A tyrosine on one strand of the target, a YdhG-like domain-containing protein, lay under two helices of an 86-residue minibinder. All structures and binding effects described here were computed rather than measured, and they may be mistaken.

Target sequence: MNIKKPTTINEYIGSFPNDVQEILEEIRMTIQKAAPDAKEKISYSMPAFDQNGIVVYFAAFKNHIGLYALPSGHETFKEELSKYKSGKGSVQFPLNEPMPFALITKIVKFRVKENLEKKVKI

Starting binder: MKEIVRKLERVHDFLLMAMFRDDKRLSQKDLKAFAKEVYEGQKALKEYPDADPDDRQQAEELIEEIAYFFEDFNGVEAVERELRKQ

Backbone model:
């Protein structure tokens, strides 16, 4: 049971073992580079990046990282995602495998573009 | 076990969409229905240890994620009510 909910991504990451912390920091940095104008926050007790709406969430679980990027992000990259367990707007990356940082970058960039295009119409 | 996974996937998809809309309120009817699906998944994992290991693992991982999301919706009371029925 989580006694306290994190309020920053630093606090969230700090609650995990060191090997998981390293993975989470690498994912955080990958997203920051892909979406340099996005703002970090905690939303639904998970790391989130916001640029004209949520771009992506990510979180660590017992044996995997969950990445959540809406169905449109996952459909666009469905072939590259096919080797992972996934839902309509989610994908699981096993902690015992290398993280696909290039794929994460592609998904985040797509989501940023999608969010900005919605703002242009208004 | 495949049907259990499908039902859990629908709950998971629904909660994710609510999170992207920043809609923290679910009806009590929806909360009870989702809590029931989690309970049924947990029960199936106990009752069918020899089911397809991939399906069992996916159900466990979906339940883990759904339970985590539920903490930020007002679903804790609905889960407790569903457990008390048993």
């Amino acid at each position: 049971m989580n006694i306290k909910k994190p309020t920053t991504i630093n606090e969230y990451i700090g609650s995990f073992p060191n090997d998981v912390q390293e993975i989470l920091e690498e994912i955080r940095m990958t997203i920051q580079k892909a979406a340099p104008d996005a703002k970090e926050k905690i939303s639904y007790s998970m790391p989130a990046f916001d640029q004209n709406g949520i771009v992506v969430y990510f979180a660590a679980f017992k044996n995997h990282i969950g990445l959540y990027a809406l169905p449109s992000g996952h459909e666009t990259f469905k072939e590259e995602l096919s080797k992972y367990k996934s839902g309509k707007g989610s994908v699981q990356f096993p902690l015992n495998e290398p993280m696909p940082f290039a794929l994460i970058t592609k998904i985040v960039k797509f989501r940023v573009k999608e969010n900005l295009e919605k703002k242009v119409k208004i | 076990m495949k049907e259990i996974v499908r039902k859990l996937e629908r709950v998971h998809d629904f909660l994710l969409m609510a999170m992207f809309r920043d809609d923290k309120r679910l009806s009590q009817k929806d909360l009870k229905a989702f809590a029931k699906e989690v309970y049924e998944g947990q029960k199936a994992l106990k009752e069918y240890p020899d089911a397809d290991p991939d399906d069992r693992q996916q159900a466990e991982e979906l339940i883990e994620e759904i339970a985590y999301f539920f903490e930020d919706f007002n679903g804790v009371e609905a889960v407790e009510r569903e457990l008390r029925k048993q």

That tyrosine was target Y68, not to be confused with the binder's own Y68. Binder L16 and F20 reached it from helix 1, and E65 and F69 from helix 3. Another target tyrosine, Y44, sat in a loop and met binder M19, D22, K24, D72 and F73. Each round added mutations to the running best, initially the starting binder.

In round 1, D22S/E64Q/F69Y reduced this binder's predicted binding. Serine at loop position 22 lost the aspartate's hydrogen bond to target Y44. On helix 3, Q64 kept the bond to the backbone of target K62, and the new hydroxyl of Y69 bonded to target Y68. An added hydrogen bond need not repay the cost of taking a polar group out of water, although no single mutation could be blamed here.

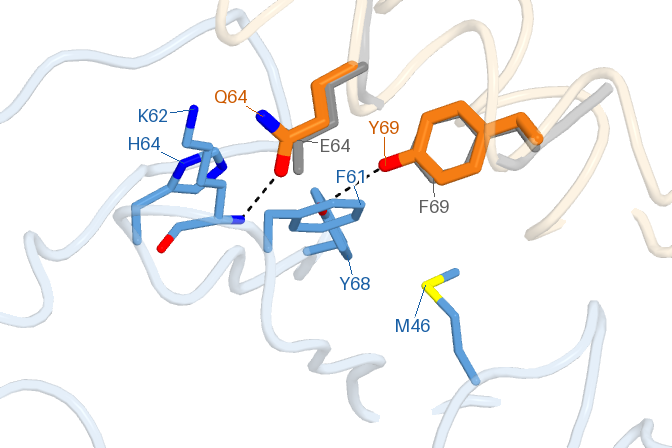
E64Q/F69Y beside target M46, F61, K62 and Y68, with old side chains gray, new ones orange and target residues blue. The close-ups each come from a single predicted structure, whose polar contacts are dashed; the discussion ignores those that don't recur across predictions.

With the running best as the baseline, D13E/E71H left predicted affinity about level in round 2. The longer E13 on helix 1 formed a salt bridge with target K88, and H71 on helix 3 settled against target K5, which the glutamate had only grazed. Binder L16 meanwhile lost target S90. Surface salt bridges compete with water, which may explain the lack of gain, and the mutations were not kept.

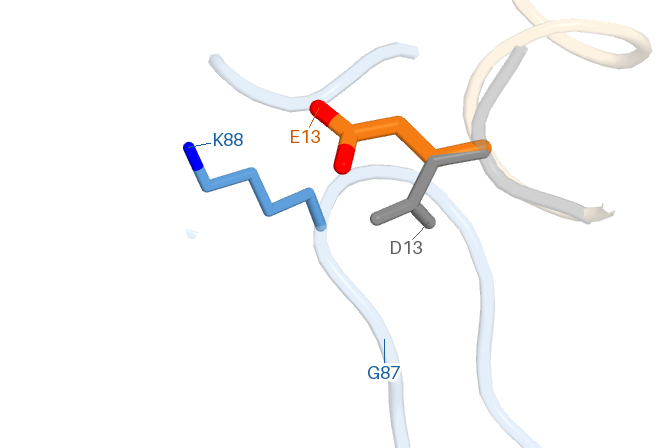
D13E near target G87 and K88.

With E61A/E65Q in round 3, modelled binding weakened. Both positions lay on helix 3. Alanine gave up the salt bridge to target K85 and most of the contact with target H64. Q65 still hydrogen-bonded to target Y68, but no longer to target H64 or Q92. A new bond from binder Q58 to target Q92 apparently did not compensate for this thinner polar network.

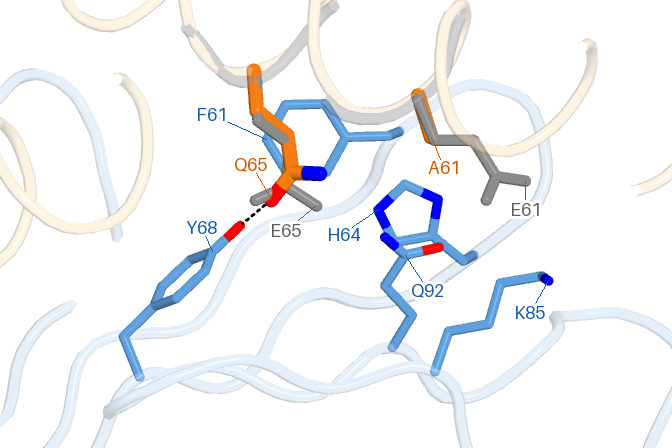
E61A/E65Q among target F61, H64, Y68, K85 and Q92.

In round 4, D13T/M17F did not appreciably alter predicted binding. On helix 1, threonine kept only a trace of the aspartate's contact with target K88, while F17 rested on target L70 and P71 just as methionine had. The aromatic ring found no new partner, and the starting binder remained the running best.

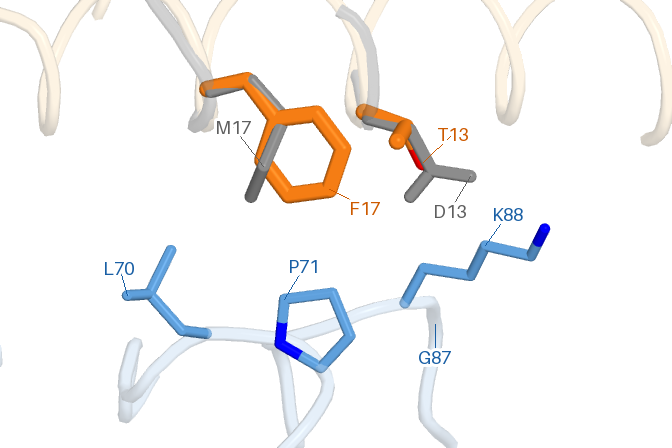
D13T/M17F with target L70, P71, G87 and K88.

Against that baseline, L16S/F69E/F73G sharply lowered predicted affinity in round 5. The variant could not be placed reliably on the target, so only the old contacts offered clues. Binder L16 and F69 had covered target Y68 from separate helices, and F73 had leaned on target Y44. Exchanging them for a small polar group, a charge and no side chain probably stripped away too much hydrophobic surface at once.

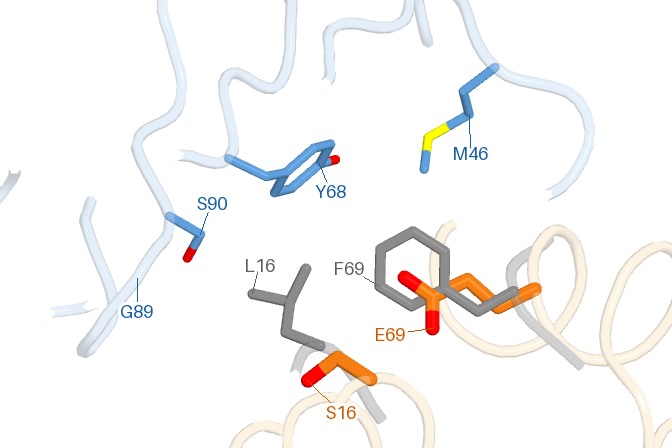
L16S/F69E, laid onto the earlier design's pose, near target M46, Y68, G89 and S90.

With A18L/M19I/Y68L in round 6, computed binding held steady. Position 18 stayed at the fringe, while I19 kept target Y44 and Y57 but lost target M46 and the backbone bond to Y57. Binder L68 still lay against target M46 and F61, without the tyrosine's bond to the target S45 backbone. This suggested that a medium-sized hydrophobic group could do much of the work at 68, but the set was not adopted.

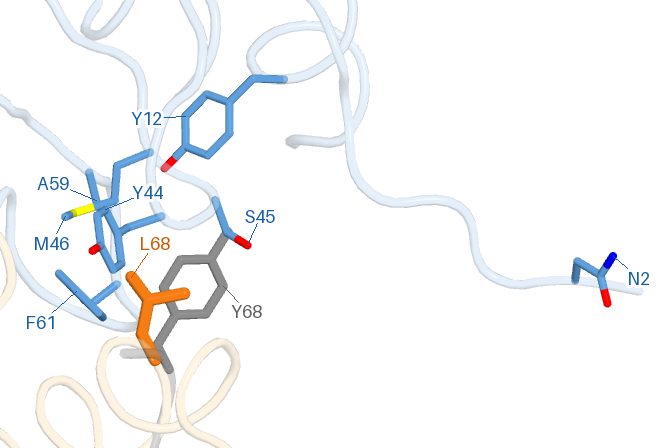
Binder Y68L beside target Y44, S45, M46 and F61.

In round 7, L16E/Q58V/F73Y was predicted to reduce binding. E16 abandoned the leucine's contact with target Y68 and hydrogen-bonded to the backbone of target K88, G89 and S90. V58 remained marginal, and Y73 gained a bond to target Y44 as binder D22 lost its own. The new polar contacts may have been a poor exchange for nonpolar cover over target Y68.

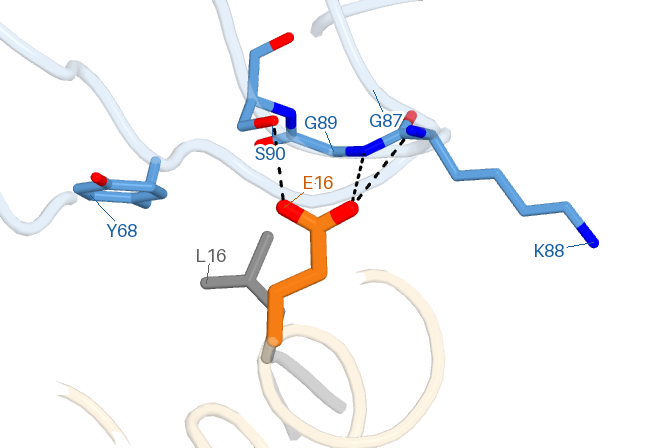
L16E with target Y68 and the stretch from G87 to S90.

Relative to the running best, Q57K/D72N kept expected affinity near baseline in round 8. On helix 3, K57 made no lasting contact, where glutamine had brushed target K85. N72 lost the salt bridge to target K5 but retained contact with target Y44 and hydrogen bonds to target S45. The charge at 72 therefore looked dispensable, though neither mutation was carried forward.

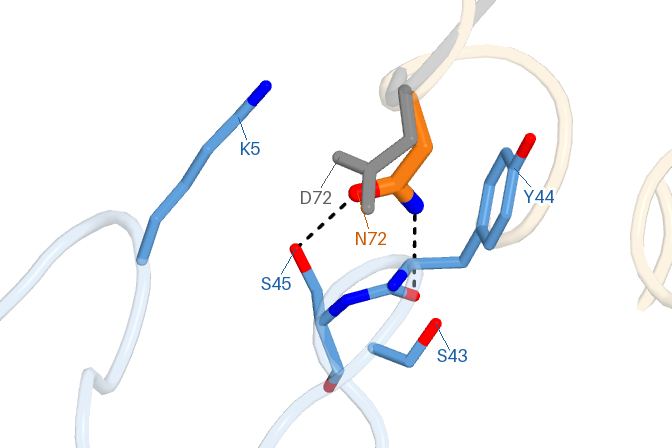
D72N near target K5, Y44 and S45.

With E9Q/E61N in round 9, predicted binding improved. N61 traded the salt bridge to target K85 for packing and a hydrogen bond with target Q92, while staying against target H64. Binder Q58 also bonded to Q92 as binder E65 let go of it. On helix 1, Q9 came just within reach of target S86, G87 and S90. The short amide at 61 plausibly suited this polar patch, but it was not tested alone. Both mutations entered the running best.

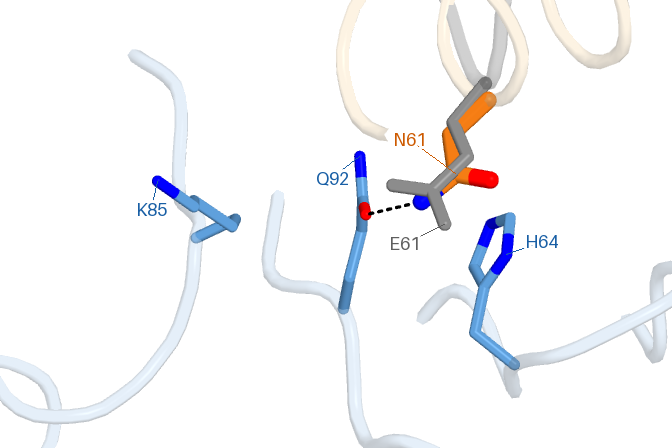
E61N with target H64, K85 and Q92.

In this updated binder, D22G/D72V made little difference to computed binding in round 10. G22 lost the side-chain bond to target Y44, but the backbone of neighbouring binder D23 supplied another. V72 shed the polar links to target K5 and S45 and simply rested on target Y44. The two aspartates seemed replaceable, although the running best kept them.

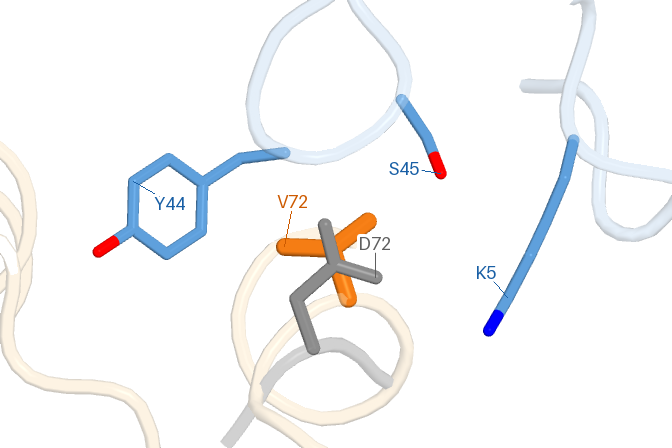
D72V beside target K5, Y44 and S45.

Compared with the running best, L16E/Q58Y/Y68T lowered modelled affinity in round 11. E16 stayed on target Y68 this time and bonded to the backbone of target L70 and S90. Y58 swapped a bond with target Q92 for one with the target S86 backbone. Binder T68 only skimmed target S45, M46 and F61, where tyrosine had sat snugly. Lost bulk at 68 and a charge at the formerly nonpolar position 16 were both plausible costs.

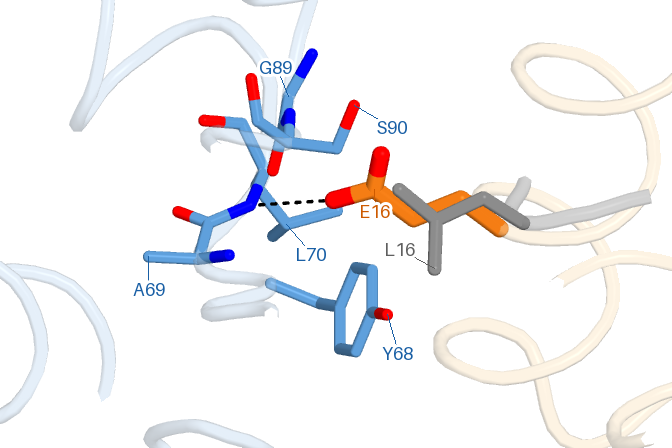
L16E among target Y68, L70, G89 and S90.

With H12Q/Y68S/D72I in round 12, binding was predicted to weaken. Q12 on helix 1 left target Y68 for a hydrogen bond to target S90. Binder S68 lost target S45 and M46 and scarcely reached target F61, while I72 kept only target Y44. Because a similar change at 72 had been tolerated in round 10, suspicion fell more on the rings removed at 12 and 68.

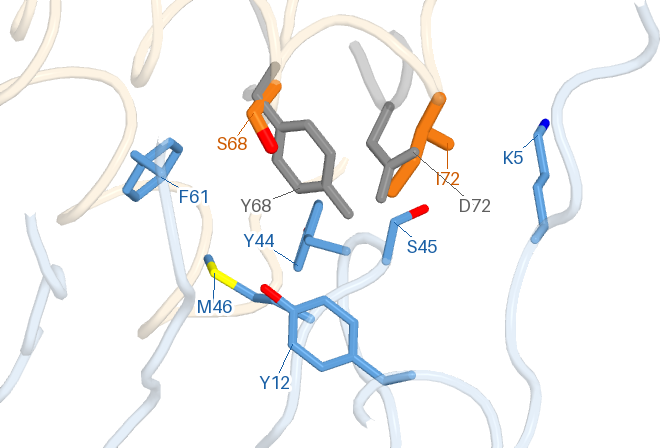
Binder Y68S/D72I with target K5, Y44, S45, M46 and F61.

In round 13, L16V/F70L/D72V boosted predicted binding. V16 released target S90 but preserved nonpolar contact with target Y68 and G89. Position 70 on helix 3 had no stable target contact before or after. V72 again lay on target Y44, and the binder D23 backbone again took over the bond from D22. Binder M19 gained target M46 as binder Y68 lost it. These contacts did not clearly explain the improvement, but all three mutations were carried forward.

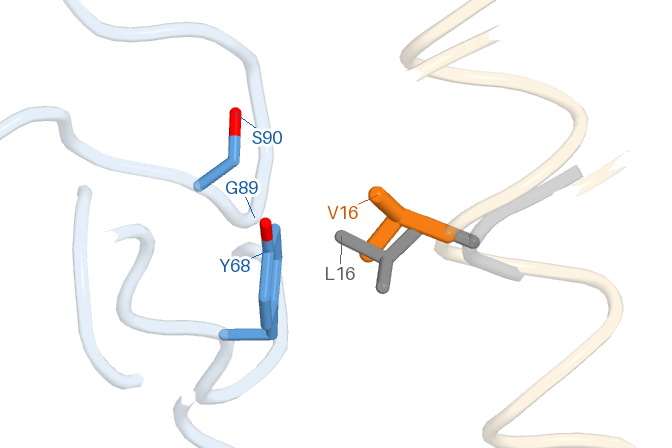
L16V near target Y68, G89 and S90.

With that design as the baseline, D22G/A67L/E71V raised computed affinity in round 14. Neither A67 nor E71 on helix 3 had held a contact, but L67 now met target M1, and V71 met target M1 and I3. Binder V76 on helix 4 joined them at M1, while position 22 remained peripheral to target Y44. The new hydrophobic patch at the target's N-terminus was the likeliest explanation, and the full set joined the running best.

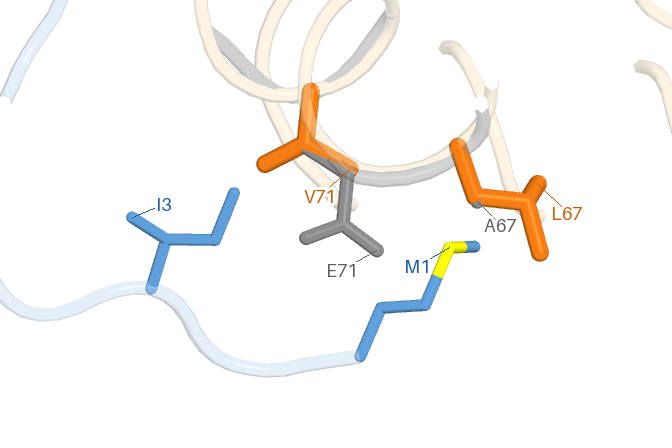
A67L/E71V beside target M1 and I3.

With V16W/F20Y/Y68W in round 15, expected binding weakened. W16 spread across target Y57, Y68, A69, K88 and G89, partly the surface that binder F20 had occupied. Y20 lost all steady contact, and binder M19 lost its backbone bond to target Y57. Binder W68 touched target S45, M46 and F61 but lacked the tyrosine's bonds to the target backbone at Y44 and S45. One reading was that the large ring at 16 had crowded out its neighbour.

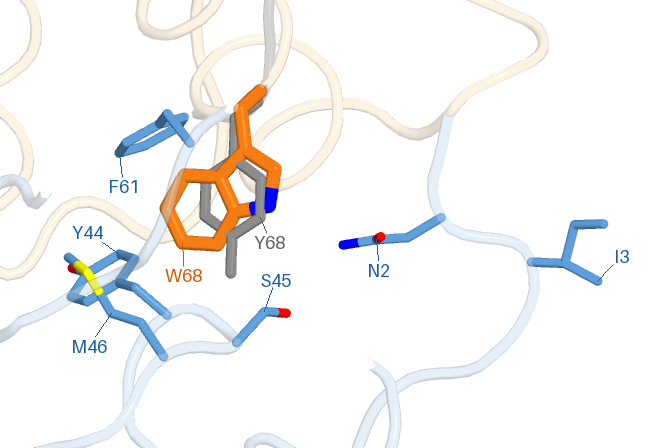
Binder Y68W among target I3, Y44, S45, M46 and F61.

In round 16, F20M/V71I/F73Y left predicted binding essentially unchanged and was set aside. I71 and Y73 kept their predecessors' partners, as conservative replacements often do. M20 retained only target A69, whereas phenylalanine had also covered target I54, Y57, Y68 and L70. The contacts did not reveal why that loss was tolerated.

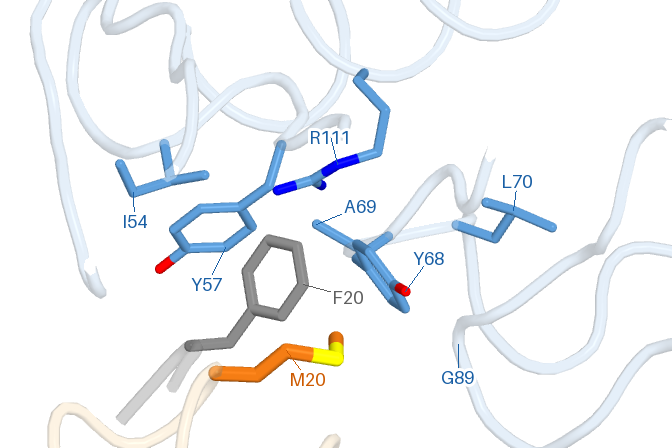
F20M with target I54, Y57, Y68, A69 and L70.

Against the running best, F20Y/E65F kept modelled affinity about level in round 17. With valine at 16, Y20 stayed in the interface and hydrogen-bonded to the backbone of target A69, L70 and G89, consistent with crowding in round 15. F65 lay on target F61 and Y68 but forfeited the glutamate's bonds to target H64 and Y68. Gains and losses may have cancelled, and neither mutation was kept.

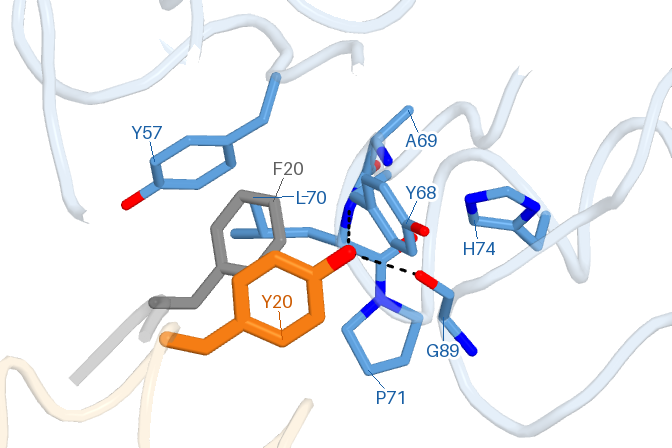
F20Y near target Y57, Y68, A69, L70 and G89.

The best design overall came from round 14. It carried E9Q/L16V/D22G/E61N/A67L/F70L/E71V/D72V, and its predicted binding was far better than that of the start, with a confidently modelled interface.

Final binder: MKEIVRKLQRVHDFLVMAMFRGDKRLSQKDLKAFAKEVYEGQKALKEYPDADPDDRQQAENLIEEILYFLVVFNGVEAVERELRKQ

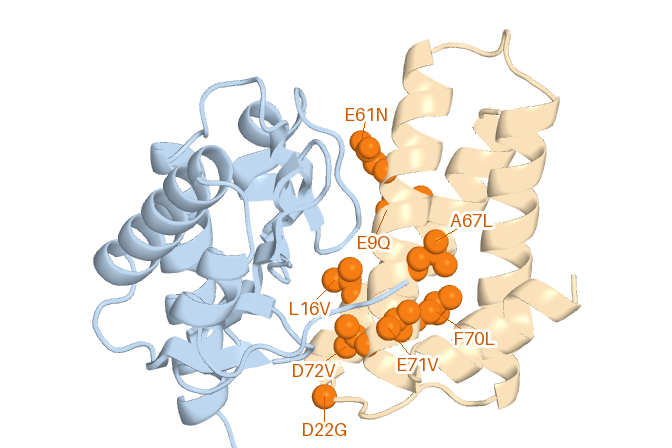
The whole final complex, with the target pale blue, the binder pale orange and side chains that differ from the start as orange spheres.

The predictions favored a binder with a hydrophobic centre: V16, M19, F20 and F69 around target Y68, and V72 and F73 on target Y44. Position 16 did best with a modest aliphatic side chain, while 20 accepted methionine or tyrosine in the combinations that kept V16. Binder position 68 appeared to need enough bulk to reach target F61, as tyrosine and leucine did. At the edges, the preferred designs placed nonpolar L67 and V71 against target M1 and I3, and the amides of Q58 and N61 against target Q92, with E65 bonding to target H64 and Y68.

The predictions disfavored sets containing serine, glutamate or tryptophan at 16, or serine, threonine or tryptophan at 68, and above all the joint loss of the hydrophobic groups at 16, 69 and 73. Because mutations always came in groups, these preferences remained inferences. On the whole, well-fitted nonpolar contact with polar partners at the rim was a better guide to predicted binding than extra hydrogen bonds or salt bridges alone.